Client: The target is a MoaD/ThiS family protein from the TACK group.

Target sequence: MIKVRFLGHLAAQFKEEMEFPEDKISVEGLLNRLNLREGPKITRANTLILVNGVEVSALKGDKTEVKAGDLITLIPISHGG

Starting binder sequence: MSEEKLKVLEELKAYFKKHMKEFEKAGNELLPEILKRTYEAIEEAFKEGELSKEEVERKAEEVVRHVYAYFRAN

A model of the two together, with the target as the first chain:
């Protein structure tokens, strides 16, 4: 299971934590899945994205591969927008 | 490890520690920990030969840009 932890208004919008059954998915693929809903999109411009505590610019950015057992943390940069 | 590689690592550490100290002085407990974990990931990839000096510099700047965007908004 891939775990996604949501902070701030994202926790209210989704929940504090979700699990995904994939063995692997890219950060971009994960965001595309989350962004299927209506409303403002989750982007790297408006959200800090961490994989196991590491900000994804230090990895491969949107192309960073996330695997089963990883924790992704999404921290919104703005209050509610 | 070569003297050039050691200088790259030293500059990387100084760059991140400067920003960590600024966030600590501002009372932010989240961002210093993110910077520490992230710096360690870049350092390890460089030591293993996975990144050039230019790639280290680009990643470091990109990380700080995203972290400061969060800091300025919060």
């Amino acid at each position: 299971m891939i775990k996604v932890r949501f902070l701030g208004h994202l926790a209210a919008q989704f929940k504090e934590e979700m699990e995904f059954p994939e063995d692997k998915i890219s950060v971009e693929g994960l965001l595309n899945r989350l962004n299927l809903r209506e409303g403002p999109k989750i982007t790297r411009a408006n959200t800090l994205i961490l994989v196991n505590g590491v900000e994804v610019s230090a990895l491969k950015g949107d192309k960073t591969e996330v695997k089963a057992g990883d924790l992704i943390t999404l921290i919104p940069i703005s209050h509610g927008g | 490890m070569s003297e050039e590689k050691l200088k790259v690592l030293e500059e990387l550490k100084a760059y991140f520690k400067k920003h960590m100290k600024e966030f600590e002085k501002a009372g932010n407990e989240l961002l210093p920990e993110i910077l520490k974990r992230t710096y360690e990931a870049i350092e390890e990839a460089f030591k293993e030969g996975e990144l050039s000096k230019e790639e280290v510099e680009r990643k470091a700047e990109e990380v700080v840009r995203h972290v400061y965007a969060y800091f300025r908004a919060n």

Consultant: All structures and binding outcomes here are computed predictions, not measurements.

Client: Say whether K59F+E62Q raises predicted binding over the starting design, our reference.

Consultant: It doesn't; it lowers it sharply. Binder K59 normally rests on target A58 and hydrogen-bonds to target L59's backbone, while binder E62 touches target S57 and forms a salt bridge with R44. With both replaced, no reliable pose emerges, and the blame can't be divided.

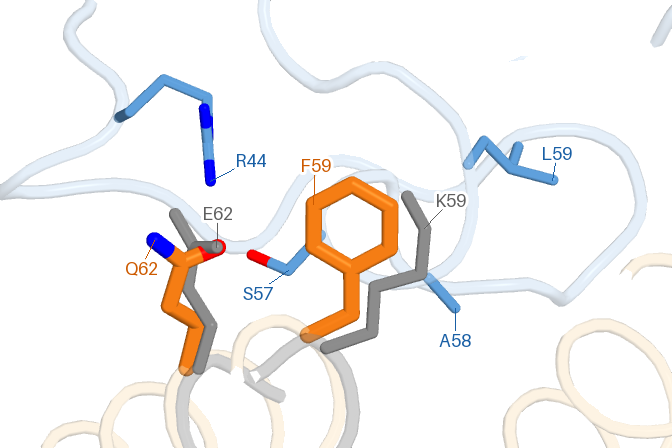
K59F+E62Q, with old side chains gray, new ones orange, and target R44, S57, A58 and L59 blue. Throughout, dashed lines are the polar contacts of just the one model drawn; the text counts only contacts that most of the models share.

Client: Is the R37N+H66F variant a stronger predicted binder than the reference?

Consultant: No, about equivalent. Binder position 37 loses its hydrogen bond to target N52's backbone and only grazes G53 and V54. Binder F66 trades contact with target E55 and a hydrogen bond to S57 for packing against R44, which may compensate.

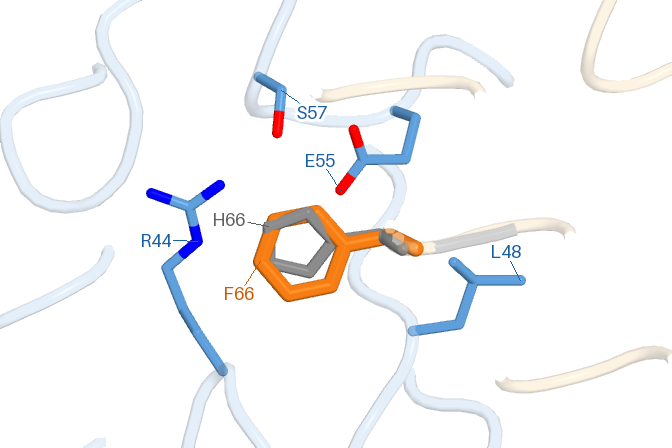
H66F with target R44, L48, E55 and S57.

Client: K59I+Y70N: good idea or bad idea for binding?

Consultant: Bad idea; predicted binding drops steeply, leaving no dependable pose. Binder K59 gives up its hydrogen-bonding tip, and Y70 the ring that covers target L48, I75 and I77. Small, polar asparagine probably suits that hydrophobic patch poorly, though either substitution could be responsible.

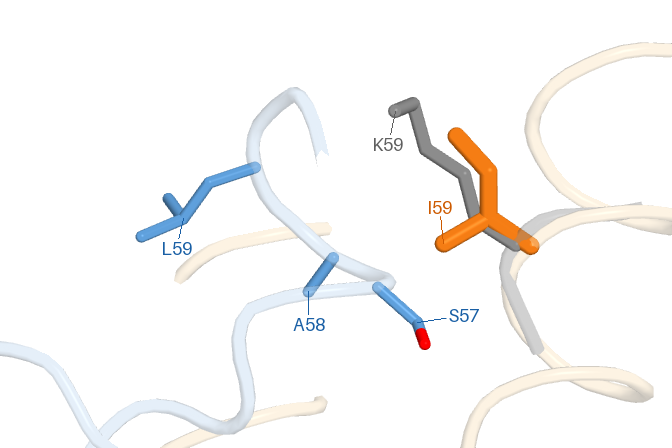
K59I laid onto the reference pose, beside target S57, A58 and L59.

Client: Verdict on E48K?

Consultant: Neutral, as predicted binding hardly moves. Neither side chain at binder position 48 stays in contact with the target, which probably explains why reversing the charge matters so little.

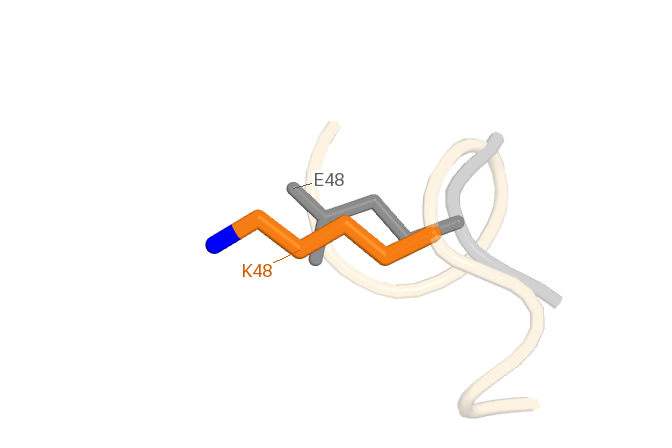
E48K, with no target residue close enough to draw.

Client: Say whether T38I raises modelled binding.

Consultant: It doesn't; it lowers it greatly. Binder T38 sits against target V54 and hydrogen-bonds to the backbone of E55. The variant has no trustworthy pose, plausibly because isoleucine adds bulk and lacks a hydroxyl.

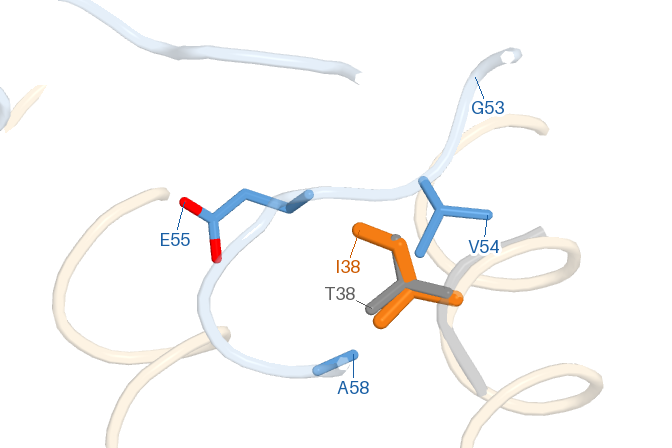
T38I laid onto the reference pose, beside target G53, V54, E55 and A58.

Client: Is the Y70L variant expected to bind more strongly than the reference?

Consultant: No, more weakly. Leucine keeps target L48 and I77 but exchanges I75 for A45 and N46. Binder L30 picks up target I75, and binder H66 swaps packing on target E55 for a hydrogen bond to R44's backbone, while binder E62 loses its salt bridge. Leucine may be too short to span the original patch.

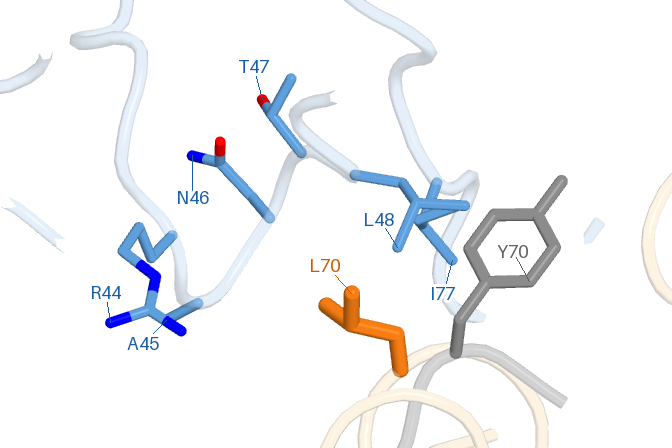
Y70L, with the old binder laid onto the new pose, beside target R44 through L48 and I77.

Client: I34S+R37L: good idea or bad idea?

Consultant: Bad idea; computed binding falls a long way. Binder S34 still meets target L50 and adds a hydrogen bond to G53's backbone, and binder L30 gains target I75. Binder L37 keeps target G53 but loses the bond to N52. Serine may cover the hydrophobic leucine poorly, but its effect isn't isolated.

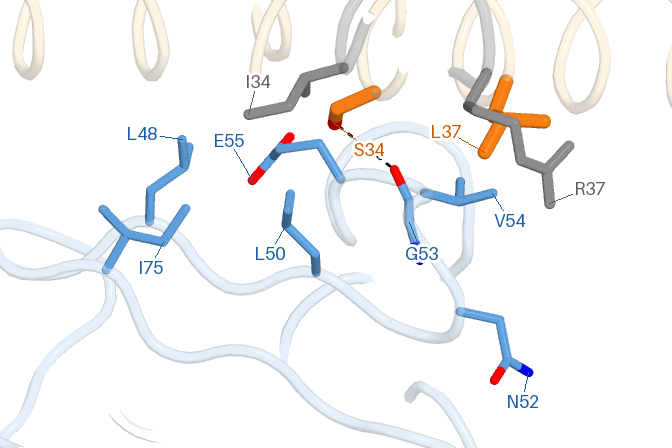
I34S+R37L with target L50, N52, G53 and I75.

Client: Verdict on Y70E+A73I?

Consultant: Highly detrimental to predicted binding. Of target L48, I75 and I77, binder E70 retains only I77, and binder position 73 loses its own hold on that residue. Placing a charge on a hydrophobic surface is a likely cost, although both substitutions shed contacts.

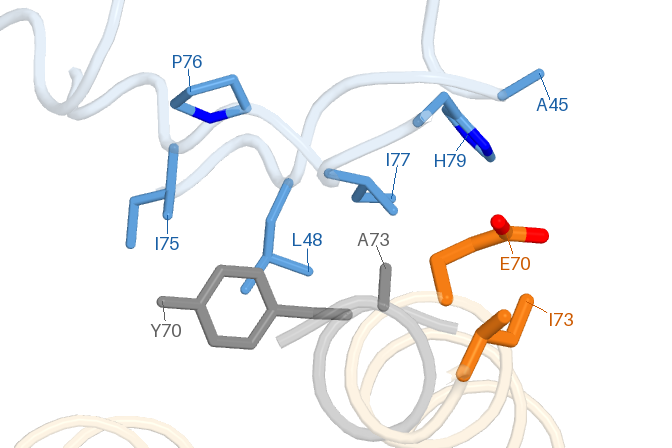
Y70E+A73I with target L48, I75, P76 and I77.

Client: Say whether R37I raises predicted binding.

Consultant: It doesn't; binding is flat. Isoleucine lies against target G53 and V54 without arginine's hydrogen bond to N52, and binder Y70 gains target P76. That hydrogen bond appears dispensable.

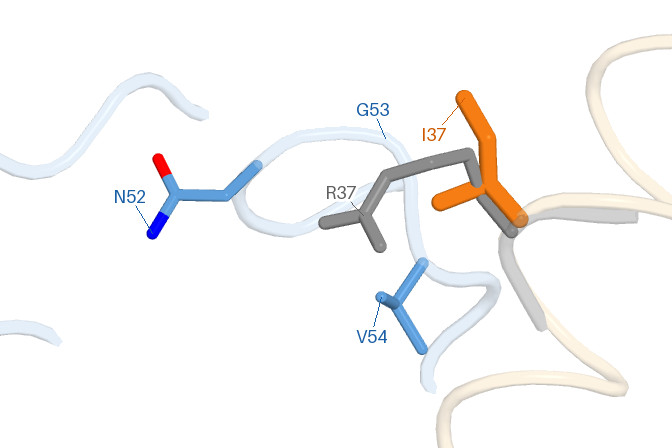
R37I with target N52, G53 and V54.

Client: Is the V63Q variant a stronger modelled binder than the reference?

Consultant: No, far weaker. Binder V63 nestles against target S57 and A58, whereas the variant finds no convincing pose. Glutamine may be too long or too polar for that spot.

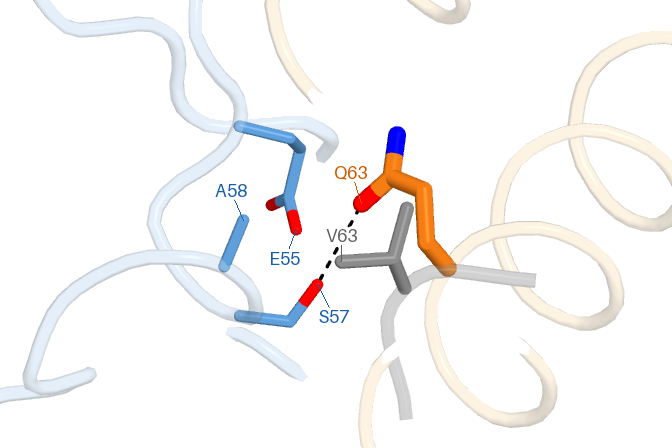
V63Q with target E55, S57 and A58.

Client: I34E+Y70F: good idea or bad idea?

Consultant: Bad idea; expected affinity drops sharply. Binder E34 keeps target L50 and adds G53, binder F70 keeps tyrosine's partners and adds target P76, and binder T38 gains packing on target E55. Those contacts don't explain the loss, though a charge against leucine could be costly.

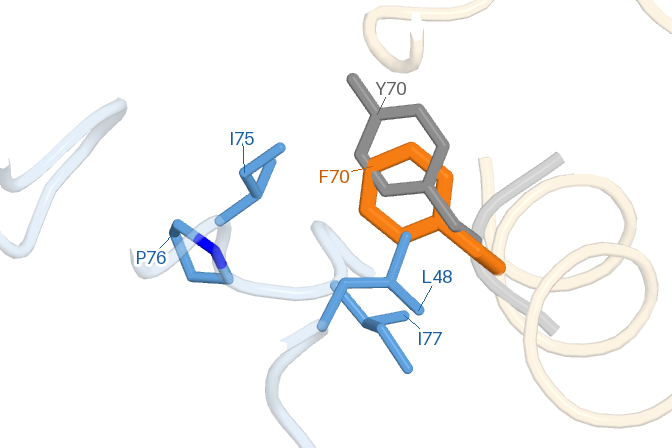
Y70F in the paired variant, with target L48, I75, P76 and I77.

Client: Verdict on Y70F alone?

Consultant: Detrimental in the predictions, but less so than the pair, suggesting that I34E does harm of its own. Here the ring holds target L48 and I77 but loses I75, and binder H66 comes off target E55. Tyrosine's hydroxyl may help seat the ring.

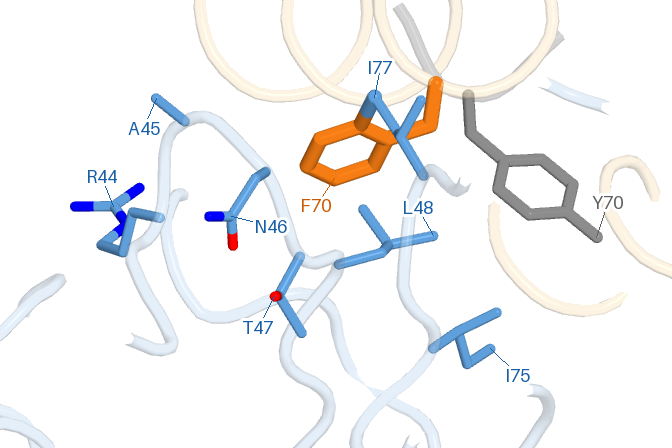
Y70F alone, with target R44 through L48, I75 and I77.

Client: Say whether V63F raises computed binding.

Consultant: It doesn't; it lowers it severely. Valine's fit against target S57 and A58 gives way to an uncertain pose. Since phenylalanine is also hydrophobic, size looks like the problem.

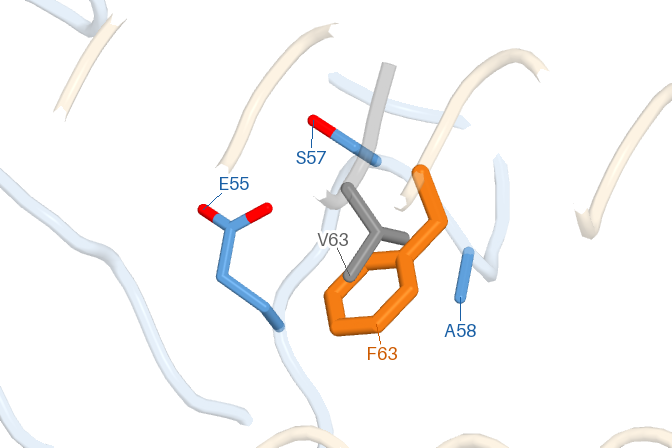
V63F with target E55, S57 and A58.

Client: Is the V63I variant a stronger predicted binder than the reference?

Consultant: No, much weaker. Isoleucine still reaches target S57 and A58, but binder T38 and H66 lose their packing on target V54 and E55, respectively. Even one extra carbon may wedge the surfaces apart.

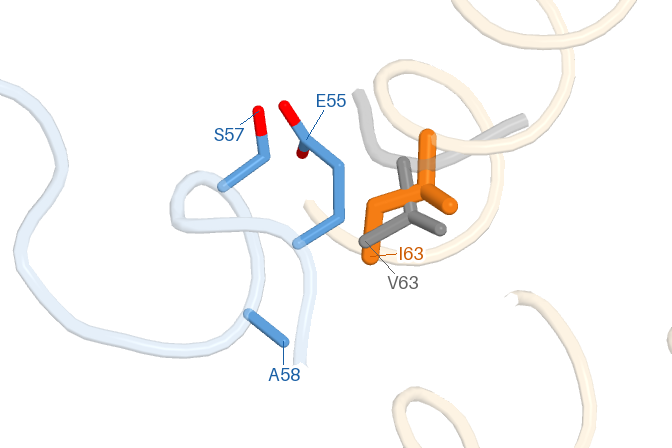
V63I with target E55, S57 and A58.

Client: L31K+A73E: good idea or bad idea?

Consultant: Bad idea; modelled binding plunges. Binder position 31 loses a faint touch on target L48, yet binder E73 keeps target I77 and adds S78, and binder T38 gains target A58. The contacts offer no clear cause, though either new charge might sit badly near hydrophobic groups.

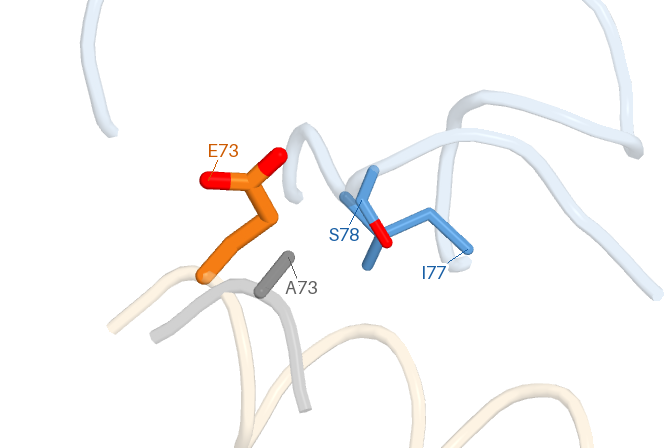
A73E with target I77 and S78.

Client: Verdict on K17L+T38S?

Consultant: Beneficial for predicted binding, so this variant becomes the reference. Binder S38 keeps the hydrogen bond to target E55's backbone but stops packing on V54, and binder position 17 has no lasting target contact either way. Binder A69 gains target I77, while binder K59 loses target A58 and binder E62 loses target R44 and S57. The contacts don't account for the gain. Serine might relieve crowding, or leucine might stabilize the binder's first helix, but neither can take sole credit.

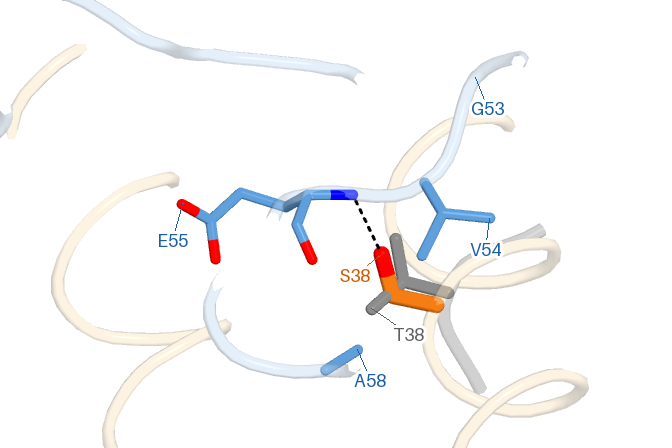
T38S with target G53, V54, E55 and A58.

Client: Say whether adding H66K raises predicted binding.

Consultant: It does, and it joins K17L+T38S in the reference. Histidine touches target E55 and hydrogen-bonds to S57. Lysine packs against target L48 and E55, forms a salt bridge with E55, and hydrogen-bonds to the backbones of R44 and T47. Its reach and charge apparently outweigh both the nearby positive charge of target R44 and the loss of packing by binder A69 and A73 on target I77. Binder K59 and E62 also regain target A58 and S57, respectively.

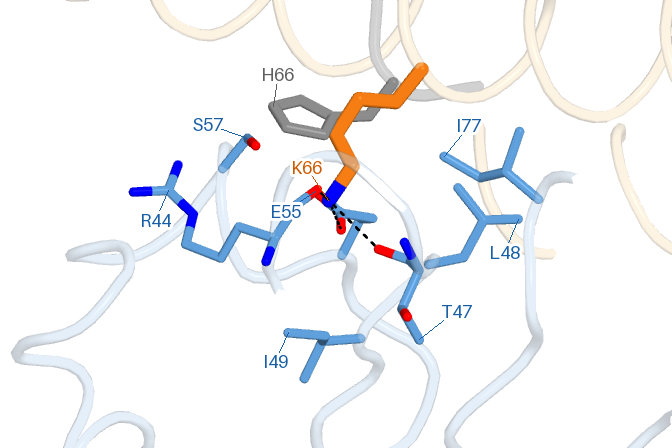
H66K with target R44, T47, L48, E55 and S57.

Client: Is the A69L variant expected to bind more strongly than this reference?

Consultant: No, about equally, so it isn't kept. Alanine and leucine both merely brush target I77, so the extra bulk seems to buy nothing.

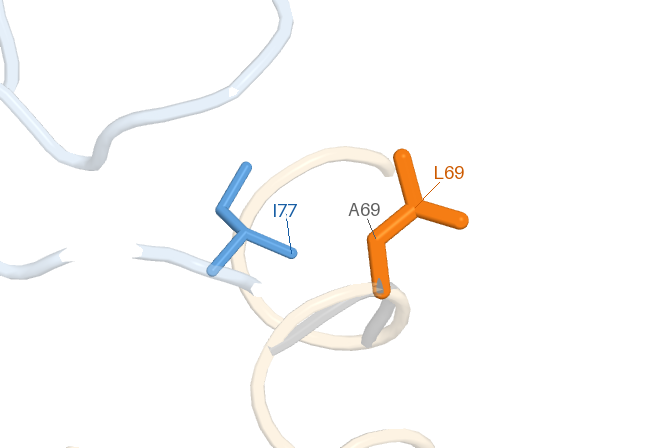
A69L with target I77.

Client: Which design is best overall?

Consultant: The one carrying K17L+T38S+H66K, which has a confidently modelled interface and far better predicted binding than the start.

Final sequence: MSEEKLKVLEELKAYFLKHMKEFEKAGNELLPEILKRSYEAIEEAFKEGELSKEEVERKAEEVVRKVYAYFRAN

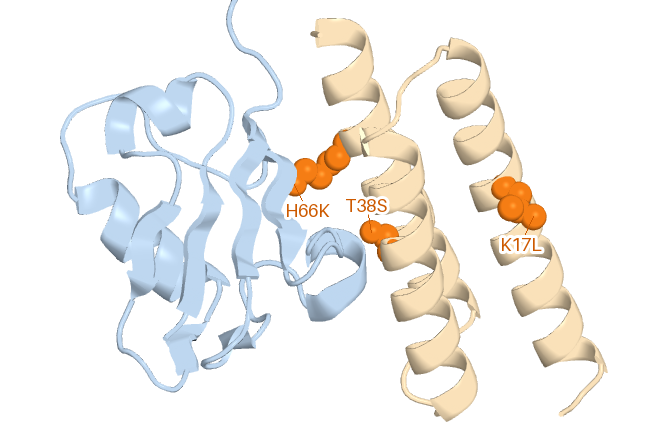
The final complex, with the target pale blue, the binder pale orange, and the K17L+T38S+H66K side chains as orange spheres.

Client: What does this target want from a binder?

Consultant: The predictions favor an interface carried by the binder's second and third helices. On the second, they favor hydrophobic I34 against target L50 and a small hydroxyl-bearing residue at 38 for target E55's backbone, with binder A41 and I42 covering target V54 and A58.

On the third, they favor compact V63 against target S57 and A58, lysine at 66 to reach target E55 and the backbone of R44 and T47, and tyrosine at 70 across target L48, I75 and I77. Binder K59 and E62 look worth keeping, although neither is changed alone. Binder positions 37, 48 and 69 tolerate the single substitutions tried.

The predictions disfavor enlarging binder position 63, putting isoleucine at 38, or replacing Y70, even with phenylalanine. Less certainly, because the evidence comes from paired substitutions, they also disfavor polar residues at binder position 34 and new charges at 31 and 73.